# Fitting an antibody to the surface of TusB

How can one antibody satisfy a surface that mixes greasy side chains, charged groups and exposed backbone? This is the problem posed by sulfurtransferase complex subunit TusB from Marinobacteraceae, where the site spans helix, strand and loop. Covering nonpolar surface is generally favorable, but polar groups that lose their water need new partners.

Target sequence: MSCLHILNKAPGEPRFDACLSGLTHGDTLLLIENAVIAVVHNTTDWPEGVKLNVLLDDLEARGLKDAAVGKAWLSVDYPGFVTLTTESEKVVCW

The binder is an antibody Fv with a heavy chain (HC) and a light chain (LC), each numbered sequentially rather than by an antibody scheme.

Starting design: VH: QVQLVQSGAEVKKPGASVKVSCKASGYTFTYDYIHWVRQAPGQGLEWMGRIDLFSGYTKYAPRLQDRVTMTRDTSTSTVYMELSSLRSEDTAVYYCARYGVPYNSSDPTTDYWGQGTTVTVSS VL: DVVMTQSPLSLPVTLGQPASISCKSSQSLLAMFGVILLNWFQQRPGQSPRRLIYKASDRASGVPDRFSGSGSGTDFTLKISRVEAEDVGVYYCMQHLKRSRTFGQGTRLEIK

This is the structural model for those sequences.
């Protein structure tokens, strides 16, 4: 089952760790809002087999676009966000 | 450059199966889907399903889901579409395609189609 | 399943004149953020299809600006402002609302 996880919690918030525990092989993760700081905050071991996506607008809003260059995250725009939701069998918001 | 190259034409009898390959080359986006679309002679396009190259997850058109299987081999960047219990109405050109998901601005609008594979089902 | 209905099915046009193709969906194709899940494809004779329009109105890479798309909800239009000889072919709308895809029946554009 393909599952999209949408996370708007930053590292250190309880639901951040809960989301990570819920990720399984073949899932997709999208970071939005304050969660995008996790892209440059290198204390998280992201599970293998998970597509890693971050909302570009939220990186830009926090001045993190340049610091995210070369990281393992795919930046997506709003149409990309919509596509992730429509292509996933299940969507979970954290 | 991204290319999708398909296997050659097939002639089959009713009740047989056919397996068409689609090799992706040029560059690898592991997050993309490969779609299969077929077109019977003189007819329109019919979406058959898609496979996620990253996860291997599939979604099939409801009309075909009992007869179609899509798989991938990540080591060769190749997708396979197998259609079983063939009927004369399955005679068609079969296309594989990557038609874009706008994930970022560098290549959100470009689509890539294989050259098509003619499958003929005749008694 | 979402049903996609095109009209006309055959469209003879004089070179240099405009063309207009209608597509109607059985359900709204409007998603979050105002994004519309409707593509237009062109298939020239003997060729693989190619995408012309995505999100109902945005031209795909390399598509001439004489092609435009419009509409929302359930009613969509593809327009060609000045038809050229290379525009001969079949045009399809396609929905990509959740889980499956459906093409319209196709509109065959020809020069009369």
């Amino acid at each position: 089952m393909s599952c999209l996880h949408i996370l708007n919690k930053a590292p250190g918030e309880p639901r951040f760790d809960a989301c990570l525990s819920g990720l399984t092989h073949g899932d997709t993760l999208l970071l939005i809002e304050n969660a995008v700081i996790a892209v440059v905050h290198n204390t998280t071991d992201w599970p293998e087999g998970v597509k890693l996506n971050v909302l570009l607008d939220d990186l830009e809003a926090r001045g993190l676009k340049d610091a995210a260059v070369g990281k393992a995250w795919l930046s997506v725009d709003y149409p990309g966000f919509v596509t992730l939701t429509t292509e996933s069998e299940k969507v979970v918001c954290w | 450059q991204v290319q999708l190259v398909q296997s050659g034409a097939e002639v089959k009898k009713p009740g047989a199966s056919v397996k068409v390959s689609c090799k992706a080359s040029g560059y690898t986006f592991t997050y993309d889907y490969i779609h299969w679309v077929r077109q019977a002679p003189g007819q329109g396009l019919e979406w058959m399903g898609r496979i996620d190259l990253f996860s291997g997850y599939t979604k099939y058109a409801p009309r075909l889901q009992d007869r179609v299987t899509m798989t991938r081999d990540t080591s060769t960047s190749t997708v396979y579409m197998e259609l079983s219990s063939l009927r004369s109405e399955d005679t068609a050109v079969y296309y594989c395609a990557r038609y874009g998901v706008p994930y970022n601005s560098s290549d959100p609008t470009t689509d890539y189609w294989g050259q098509g594979t003619t499958v003929t089902v005749s008694s | 399943d979402v049903v996609m209905t095109q009209s006309p099915l055959s469209l003879p046009v004089t070179l240099g004149q405009p063309a207009s193709i209608s597509c109607k969906s059985s359900q709204s194709l409007l998603a979050m953020f105002g994004v519309i899940l409707l593509n237009w494809f062109q298939q020239r004779p003997g060729q693989s299809p190619r995408r012309l329009i995505y999100k109902a109105s945005d031209r795909a890479s390399g598509v001439p600006d004489r092609f435009s798309g419009s509409g929302s909800g359930t009613d969509f239009t593809l327009k060609i402002s000045r038809v050229e000889a290379e525009d001969v072919g079949v045009y399809y709308c396609m929905q990509h609302l959740k889980r499956s895809r459906t093409f319209g029946q196709g509109t065959r554009l020809e020069i009369k």

All structures and outcomes here come from computation, not measurement. Each mutant is made from, and compared with, the best design so far, called the reference.

## 1. What happens with HC Y33T and HC F54Y?

Prediction: The pair is predicted to be strongly deleterious, and the starting design remains the reference. There, HC Tyr33 in CDR-H1 rests against target Glu87, while HC Phe54 in CDR-H2 covers target Gly49, Val50 and Lys51. The mutant cannot be placed reliably on TusB, so its contacts are unknown. Either the lost ring or the added hydroxyl could be responsible.

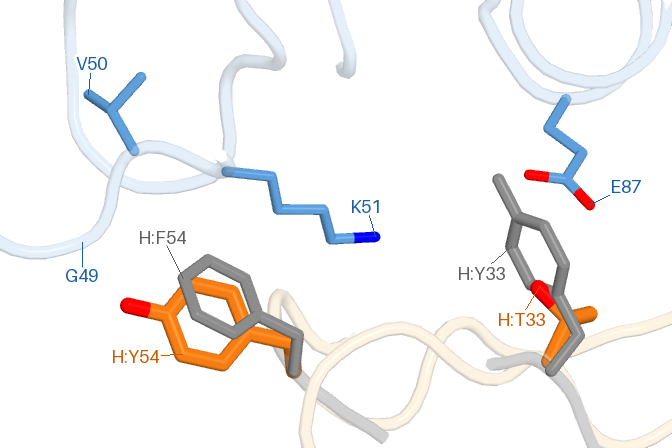
HC Y33T and HC F54Y near target Gly49, Val50, Lys51 and Glu87, with old side chains gray, new ones orange and target residues blue. The close-ups each come from a single predicted structure, whose polar contacts are dashed; the text follows the consensus of the predictions, so the two can differ.

## 2. How do HC Y103R and LC R99I fare?

Prediction: They are predicted to stabilize the complex, and both are carried forward. In CDR-H3, HC Tyr103 lies against target Val76, whereas arginine meets target Leu74 and forms a backbone-to-backbone hydrogen bond with Asp77. In CDR-L3, LC Arg99 only grazes target Thr86, but isoleucine settles against Glu87 and Glu89, perhaps using their nonpolar stems.

HC Asn104 and LC Leu37 also gain contacts, although HC Arg50 loses its salt bridge to target Glu87 and LC Met32 leaves target Thr85. This mutant alone cannot divide the credit.

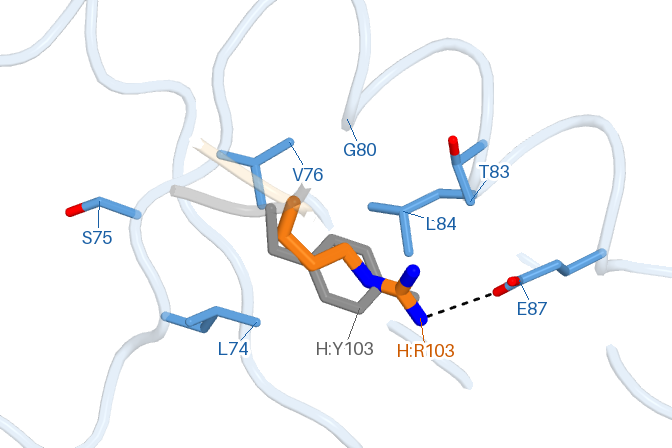
HC Y103R among target Leu74, Val76, Thr83 and Glu87.

## 3. What does HC Y57S do?

Prediction: It is predicted to be neutral and is not kept. HC Tyr57 in CDR-H2 touches target Met1, Ser2 and Gly26 and hydrogen-bonds to the backbone of His25. Serine makes no lasting contact, while elsewhere LC Ile99 picks up target Ser88. The tyrosine's contacts with these loops apparently contribute little.

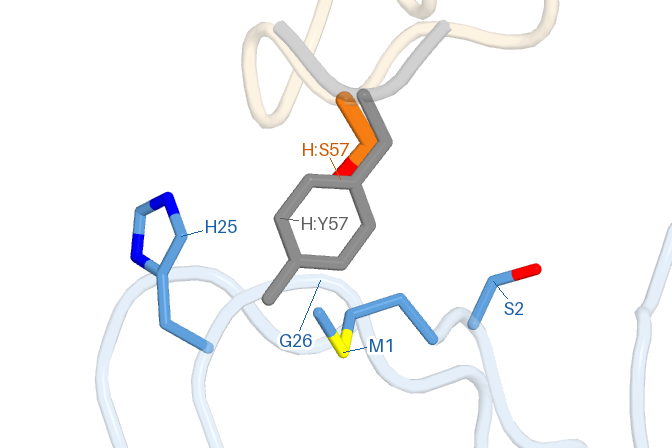
HC Y57S beside target Met1, Ser2, His25 and Gly26.

## 4. What follows from HC V101I and LC F33D?

Prediction: This mutant is predicted to destabilize the complex greatly, so the reference stands. HC residue 101 in CDR-H3 contacts target Thr83 as either valine or isoleucine. LC Phe33 in CDR-L1 nestles against target Tyr78, Phe81 and Val82, but aspartate only brushes Tyr78, and LC Leu37 loses target Val82. Putting a charge beside this hydrophobic patch is the likelier cause, though neither mutation is tested alone.

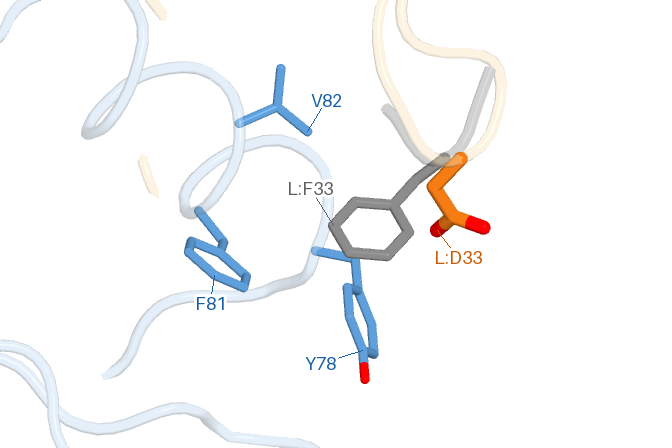
LC F33D facing target Tyr78, Phe81 and Val82.

## 5. How does HC Y57W compare?

Prediction: The effect is predicted to be neutral, and tyrosine stays. Tryptophan retains contact with target Gly26 but gives up Met1, Ser2 and the hydrogen bond to His25. Since a large ring and a small serine fare alike, size seems to matter little here.

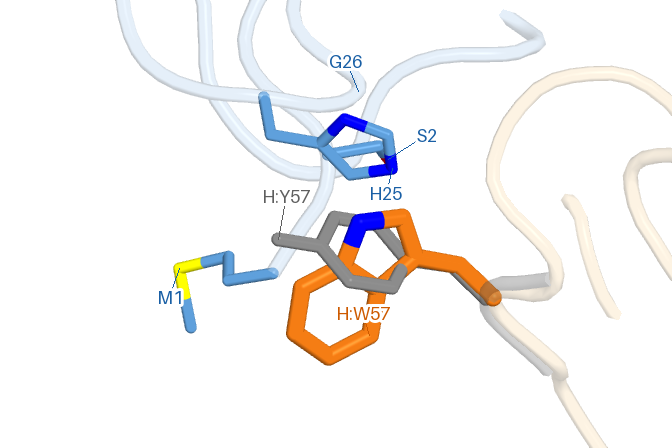
HC Y57W with target Met1, Ser2, His25 and Gly26.

## 6. What is the effect of LC A31Y with LC F33V?

Prediction: The combination is predicted to be deleterious and is set aside. In CDR-L1, LC Ala31 hardly reaches target Val82, whereas tyrosine lies across Val82, Thr85 and Thr86 and hydrogen-bonds to Thr85. HC Asn104 and HC Ser105 add hydrogen bonds to target Asp77.

However, LC Val33 loses the phenylalanine's hold on the hydrophobic patch, and LC Val35, Leu37 and Ile99 shed contacts. The gains probably fail to repay this lost packing.

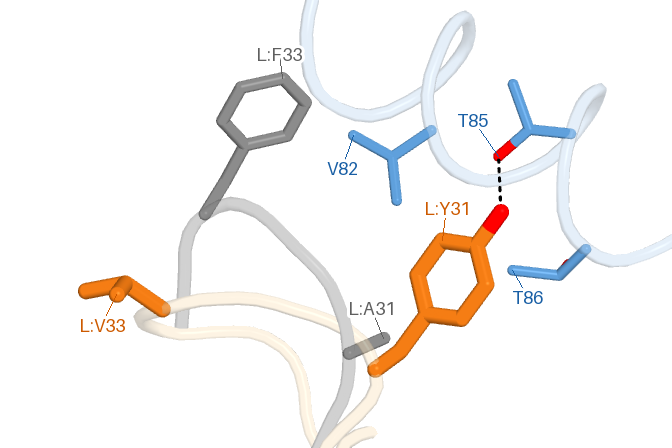
LC A31Y and LC F33V near target Val82, Thr85 and Thr86, with the old binder overlaid on the new pose.

## 7. What comes of HC P102Y?

Prediction: This mutation is predicted to be neutral, leaving the reference unchanged. HC Pro102 in CDR-H3 skims target Gly80, and tyrosine makes fuller contact with Pro79 and Gly80. The contacts do not explain why this brings no gain; losing proline's backbone restraint may offset it.

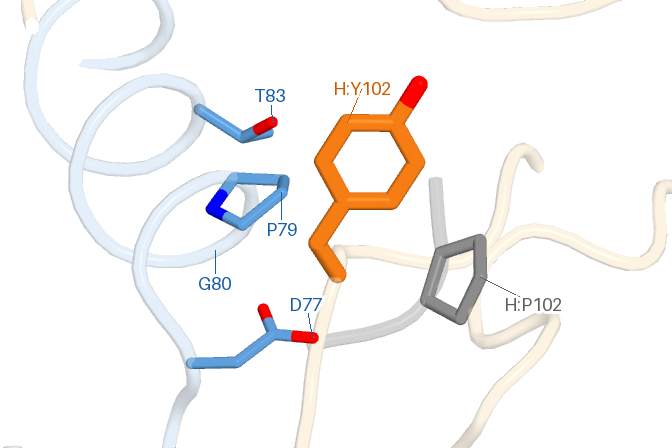
HC P102Y near target Asp77, Pro79, Gly80 and Thr83.

## 8. How does LC K55F fare?

Prediction: It is predicted to be beneficial and joins the reference. LC Lys55 in CDR-L2 makes only glancing contact with target Pro79, while phenylalanine sits against it. Proline's nonpolar ring is a good partner for an aromatic face and offers nothing to a positive charge, which plausibly explains the gain from this single mutation.

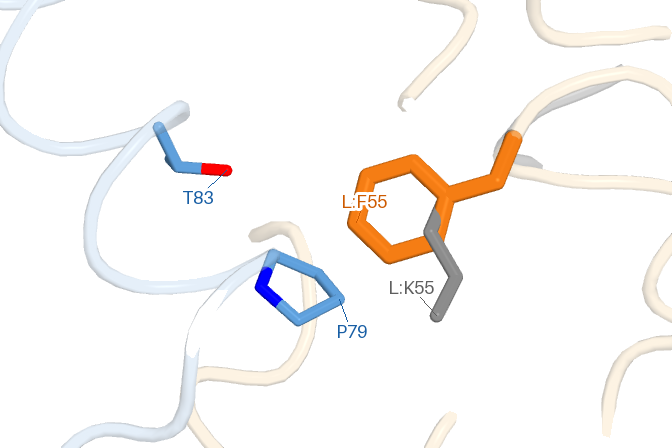
LC K55F beside target Pro79 and Thr83.

## 9. What happens with HC R103Y?

Prediction: Restoring tyrosine is predicted to be neutral, so the reference keeps arginine. Both residues contact target Leu74 and Val76 and share the backbone hydrogen bond with Asp77. Tyrosine also reaches target Gly80, Thr83 and Leu84, while LC Met32 loses target Val82. The tie suggests that LC R99I supplies much of the benefit in mutant 2, although the background now differs.

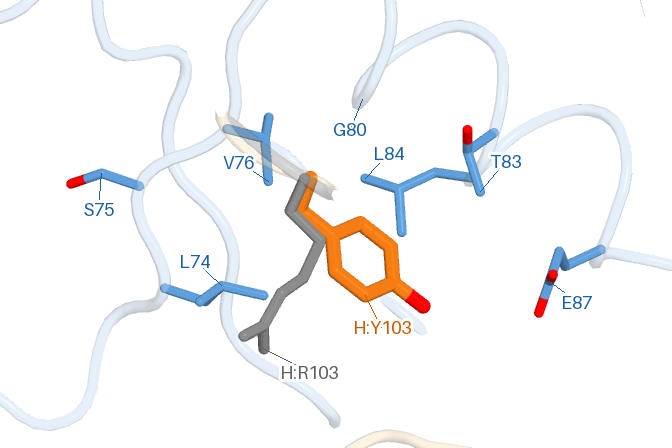
HC R103Y among target Leu74, Val76, Gly80, Thr83 and Leu84.

## 10. What do HC N104K and LC F33I do together?

Prediction: Together they are predicted to destabilize the complex, and neither is kept. HC Asn104 in CDR-H3 hydrogen-bonds to the backbone of target Ser75; lysine touches Ser75 and Asp77 without that bond. LC Ile33 still meets target Tyr78 and Val82 but trades Phe81 for Pro79, and LC Leu37 loses target Val82. The missing bond, the missing ring or both may outweigh a new hydrogen bond from the HC Ser55 backbone to target His25.

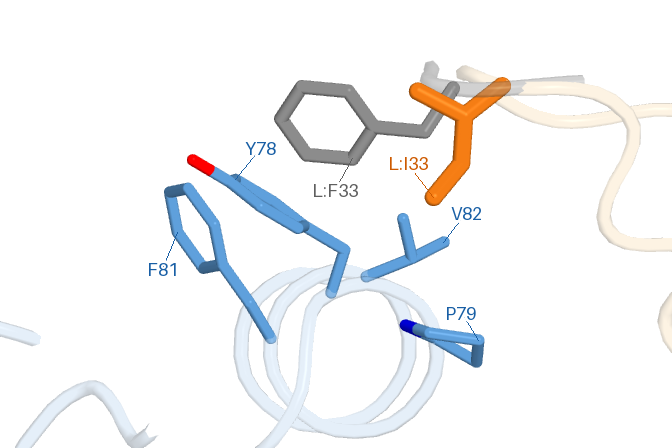
LC F33I facing target Tyr78, Pro79, Phe81 and Val82.

## 11. How do HC Y31D and LC R101S compare with the reference?

Prediction: This pair is predicted to be deleterious and is dropped. HC Tyr31 in CDR-H1 lies against target Lys51 and Leu74, with hydrogen bonds to Lys51 and the Leu52 backbone. Aspartate scarcely reaches Lys51, despite their opposite charges. In CDR-L3, LC Ser101 loses only arginine's faint contact with target Glu87. Other contacts shift, including a new salt bridge from HC Lys59 to target Glu89, but the lost tyrosine seems the main cost.

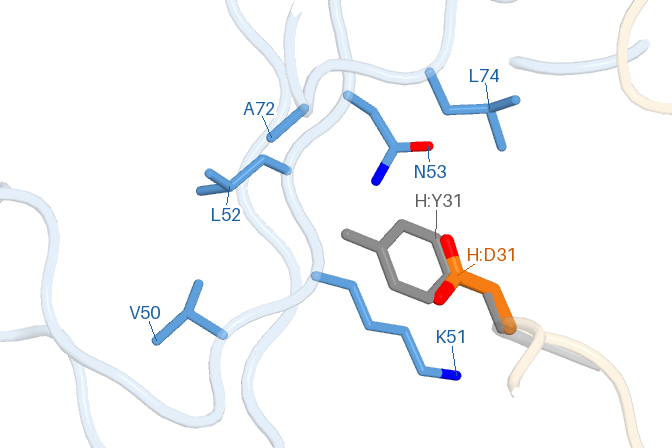
HC Y31D near target Lys51, Leu52 and Leu74.

## 12. What follows from HC D52N and HC S55A?

Prediction: These CDR-H2 mutations are predicted to destabilize the complex, and the reference holds. Asparagine resembles HC Asp52 in shape but lacks its charge, and the salt bridge to target Lys51 disappears. HC residue 55 remains marginal near target Gly26. HC Tyr31 and HC Tyr33 also lose contacts, though HC Phe54 gains target His25. The salt bridge may therefore help seat the neighboring loops.

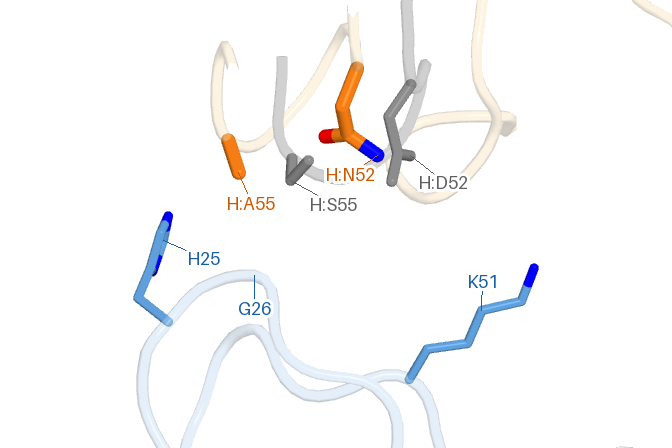
HC D52N and HC S55A with target His25, Gly26 and Lys51.

## 13. What does HC Y57N do?

Prediction: Asparagine is predicted to be neutral and is not adopted. It only skirts target His25 and Gly26, giving up tyrosine's contacts with Met1 and Ser2 and its hydrogen bond to His25. The HC Ser55 backbone bonds to that histidine instead. As with serine and tryptophan, the position appears tolerant.

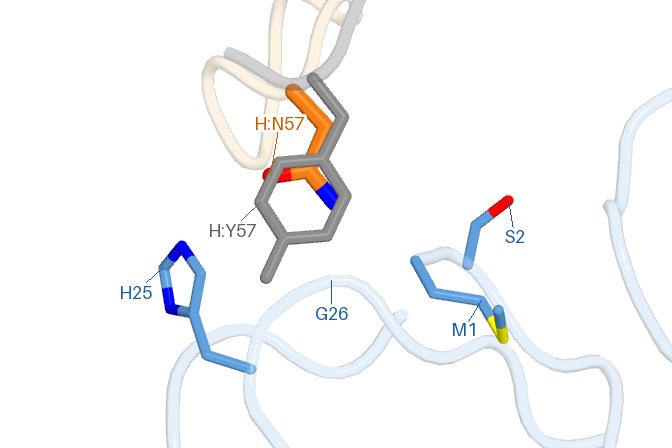
HC Y57N next to target Met1, Ser2, His25 and Gly26.

## 14. What is the effect of HC R103K with LC F33W?

Prediction: The mutant is predicted to be neutral, so neither mutation is retained. HC Lys103 preserves the contact with target Leu74 and the backbone bond to Asp77, exchanges Val76 for Gly80, Thr83 and Leu84, and forms a salt bridge with Glu87. LC Trp33 covers the same patch as phenylalanine, while LC Met32 loses target Val82. Another aromatic ring thus seems acceptable, and the new salt bridge brings no evident net gain.

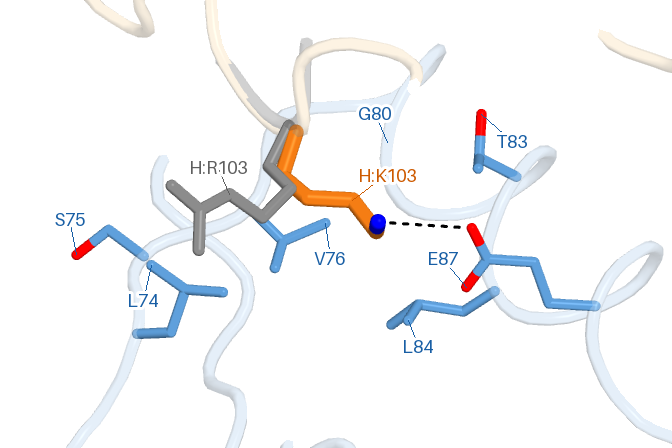
HC R103K among target Leu74, Gly80, Thr83, Leu84 and Glu87.

## 15. What comes of HC R103Y with LC R101Q?

Prediction: The pair is predicted to be beneficial and becomes the reference. HC Tyr103 keeps arginine's contacts, adds target Gly80, Thr83 and Leu84, and now touches and hydrogen-bonds to Glu87. LC Arg101 lies at the edge of that glutamate, whereas glutamine has no persistent target contact. HC Asn104 loses target Asp77, and LC Met32 loses target Val82.

Only LC R101Q separates this design from the neutral mutant 9, so it makes the difference in this setting. It may act indirectly, freeing target Glu87 to accept the tyrosine's hydrogen bond.

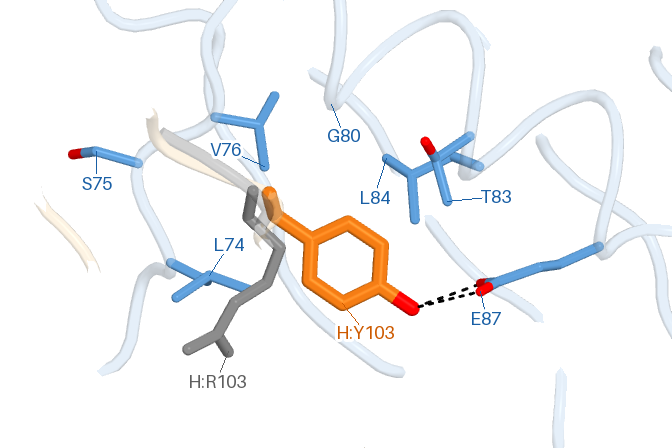
HC R103Y with target Leu74, Val76, Thr83, Leu84 and Glu87.

## 16. How do HC S55L and LC V35L fare?

Prediction: They are predicted to destabilize the complex severely and are discarded. HC Ser55 sits lightly by target His25 and Gly26, but leucine reaches Gly49 and Lys51, and HC Phe54 loses target Gly49 and Val50. LC Leu35 in CDR-L1 contacts target Pro79 and Val82 just as valine does, and LC Met32 regains Val82. Displacement of HC Phe54 is a plausible cause, though a cost from LC V35L cannot be excluded.

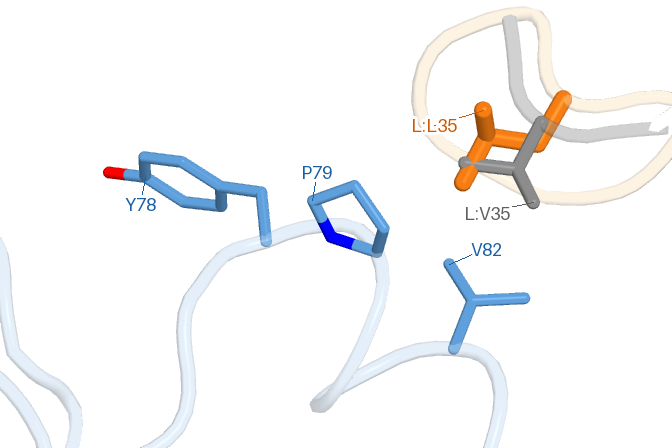
LC V35L beside target Tyr78, Pro79 and Val82.

## Which design comes out best?

Mutant 15 is predicted to be far better than the start, with a confidently modelled interface. It carries LC K55F, LC R99I and LC R101Q, while HC residue 103 is back to its original tyrosine.

Final design: VH: QVQLVQSGAEVKKPGASVKVSCKASGYTFTYDYIHWVRQAPGQGLEWMGRIDLFSGYTKYAPRLQDRVTMTRDTSTSTVYMELSSLRSEDTAVYYCARYGVPYNSSDPTTDYWGQGTTVTVSS VL: DVVMTQSPLSLPVTLGQPASISCKSSQSLLAMFGVILLNWFQQRPGQSPRRLIYFASDRASGVPDRFSGSGSGTDFTLKISRVEAEDVGVYYCMQHLKISQTFGQGTRLEIK

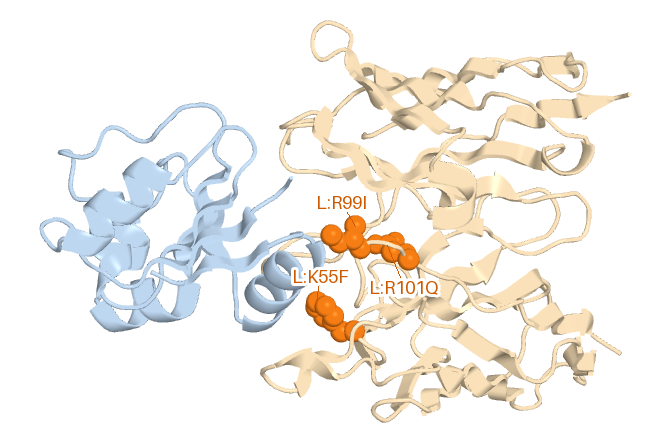
The whole final complex, with TusB pale blue, the binder pale orange and side chains that differ from the start as orange spheres.

## What does TusB want from a binder?

The predictions favor nonpolar cover for the target's helical patch: an aromatic ring at LC 33 against Tyr78, Phe81 and Val82, and phenylalanine at LC 55 against Pro79, with LC Val35 and Leu37 alongside. Near target Glu87 and Glu89, they favor LC Ile99 and Gln101 over the original arginines, so an acidic surface does not automatically call for positive charge. HC 103 bonds to the target Asp77 backbone with several side chains, but does best as tyrosine paired with LC Gln101.

Around target Lys51, they favor keeping the rings of HC Tyr31 and Phe54 and the negative charge of HC Asp52. HC 57 tolerates varied side chains, and a ring at HC 102 adds no predicted benefit.

The changes to avoid are a nonaromatic residue at LC 33, bulk at HC 55, and replacement of HC Tyr31, Tyr33, Asp52, Phe54 or Asn104. Each of these cautions comes from paired mutations, so the role of any one position remains an inference.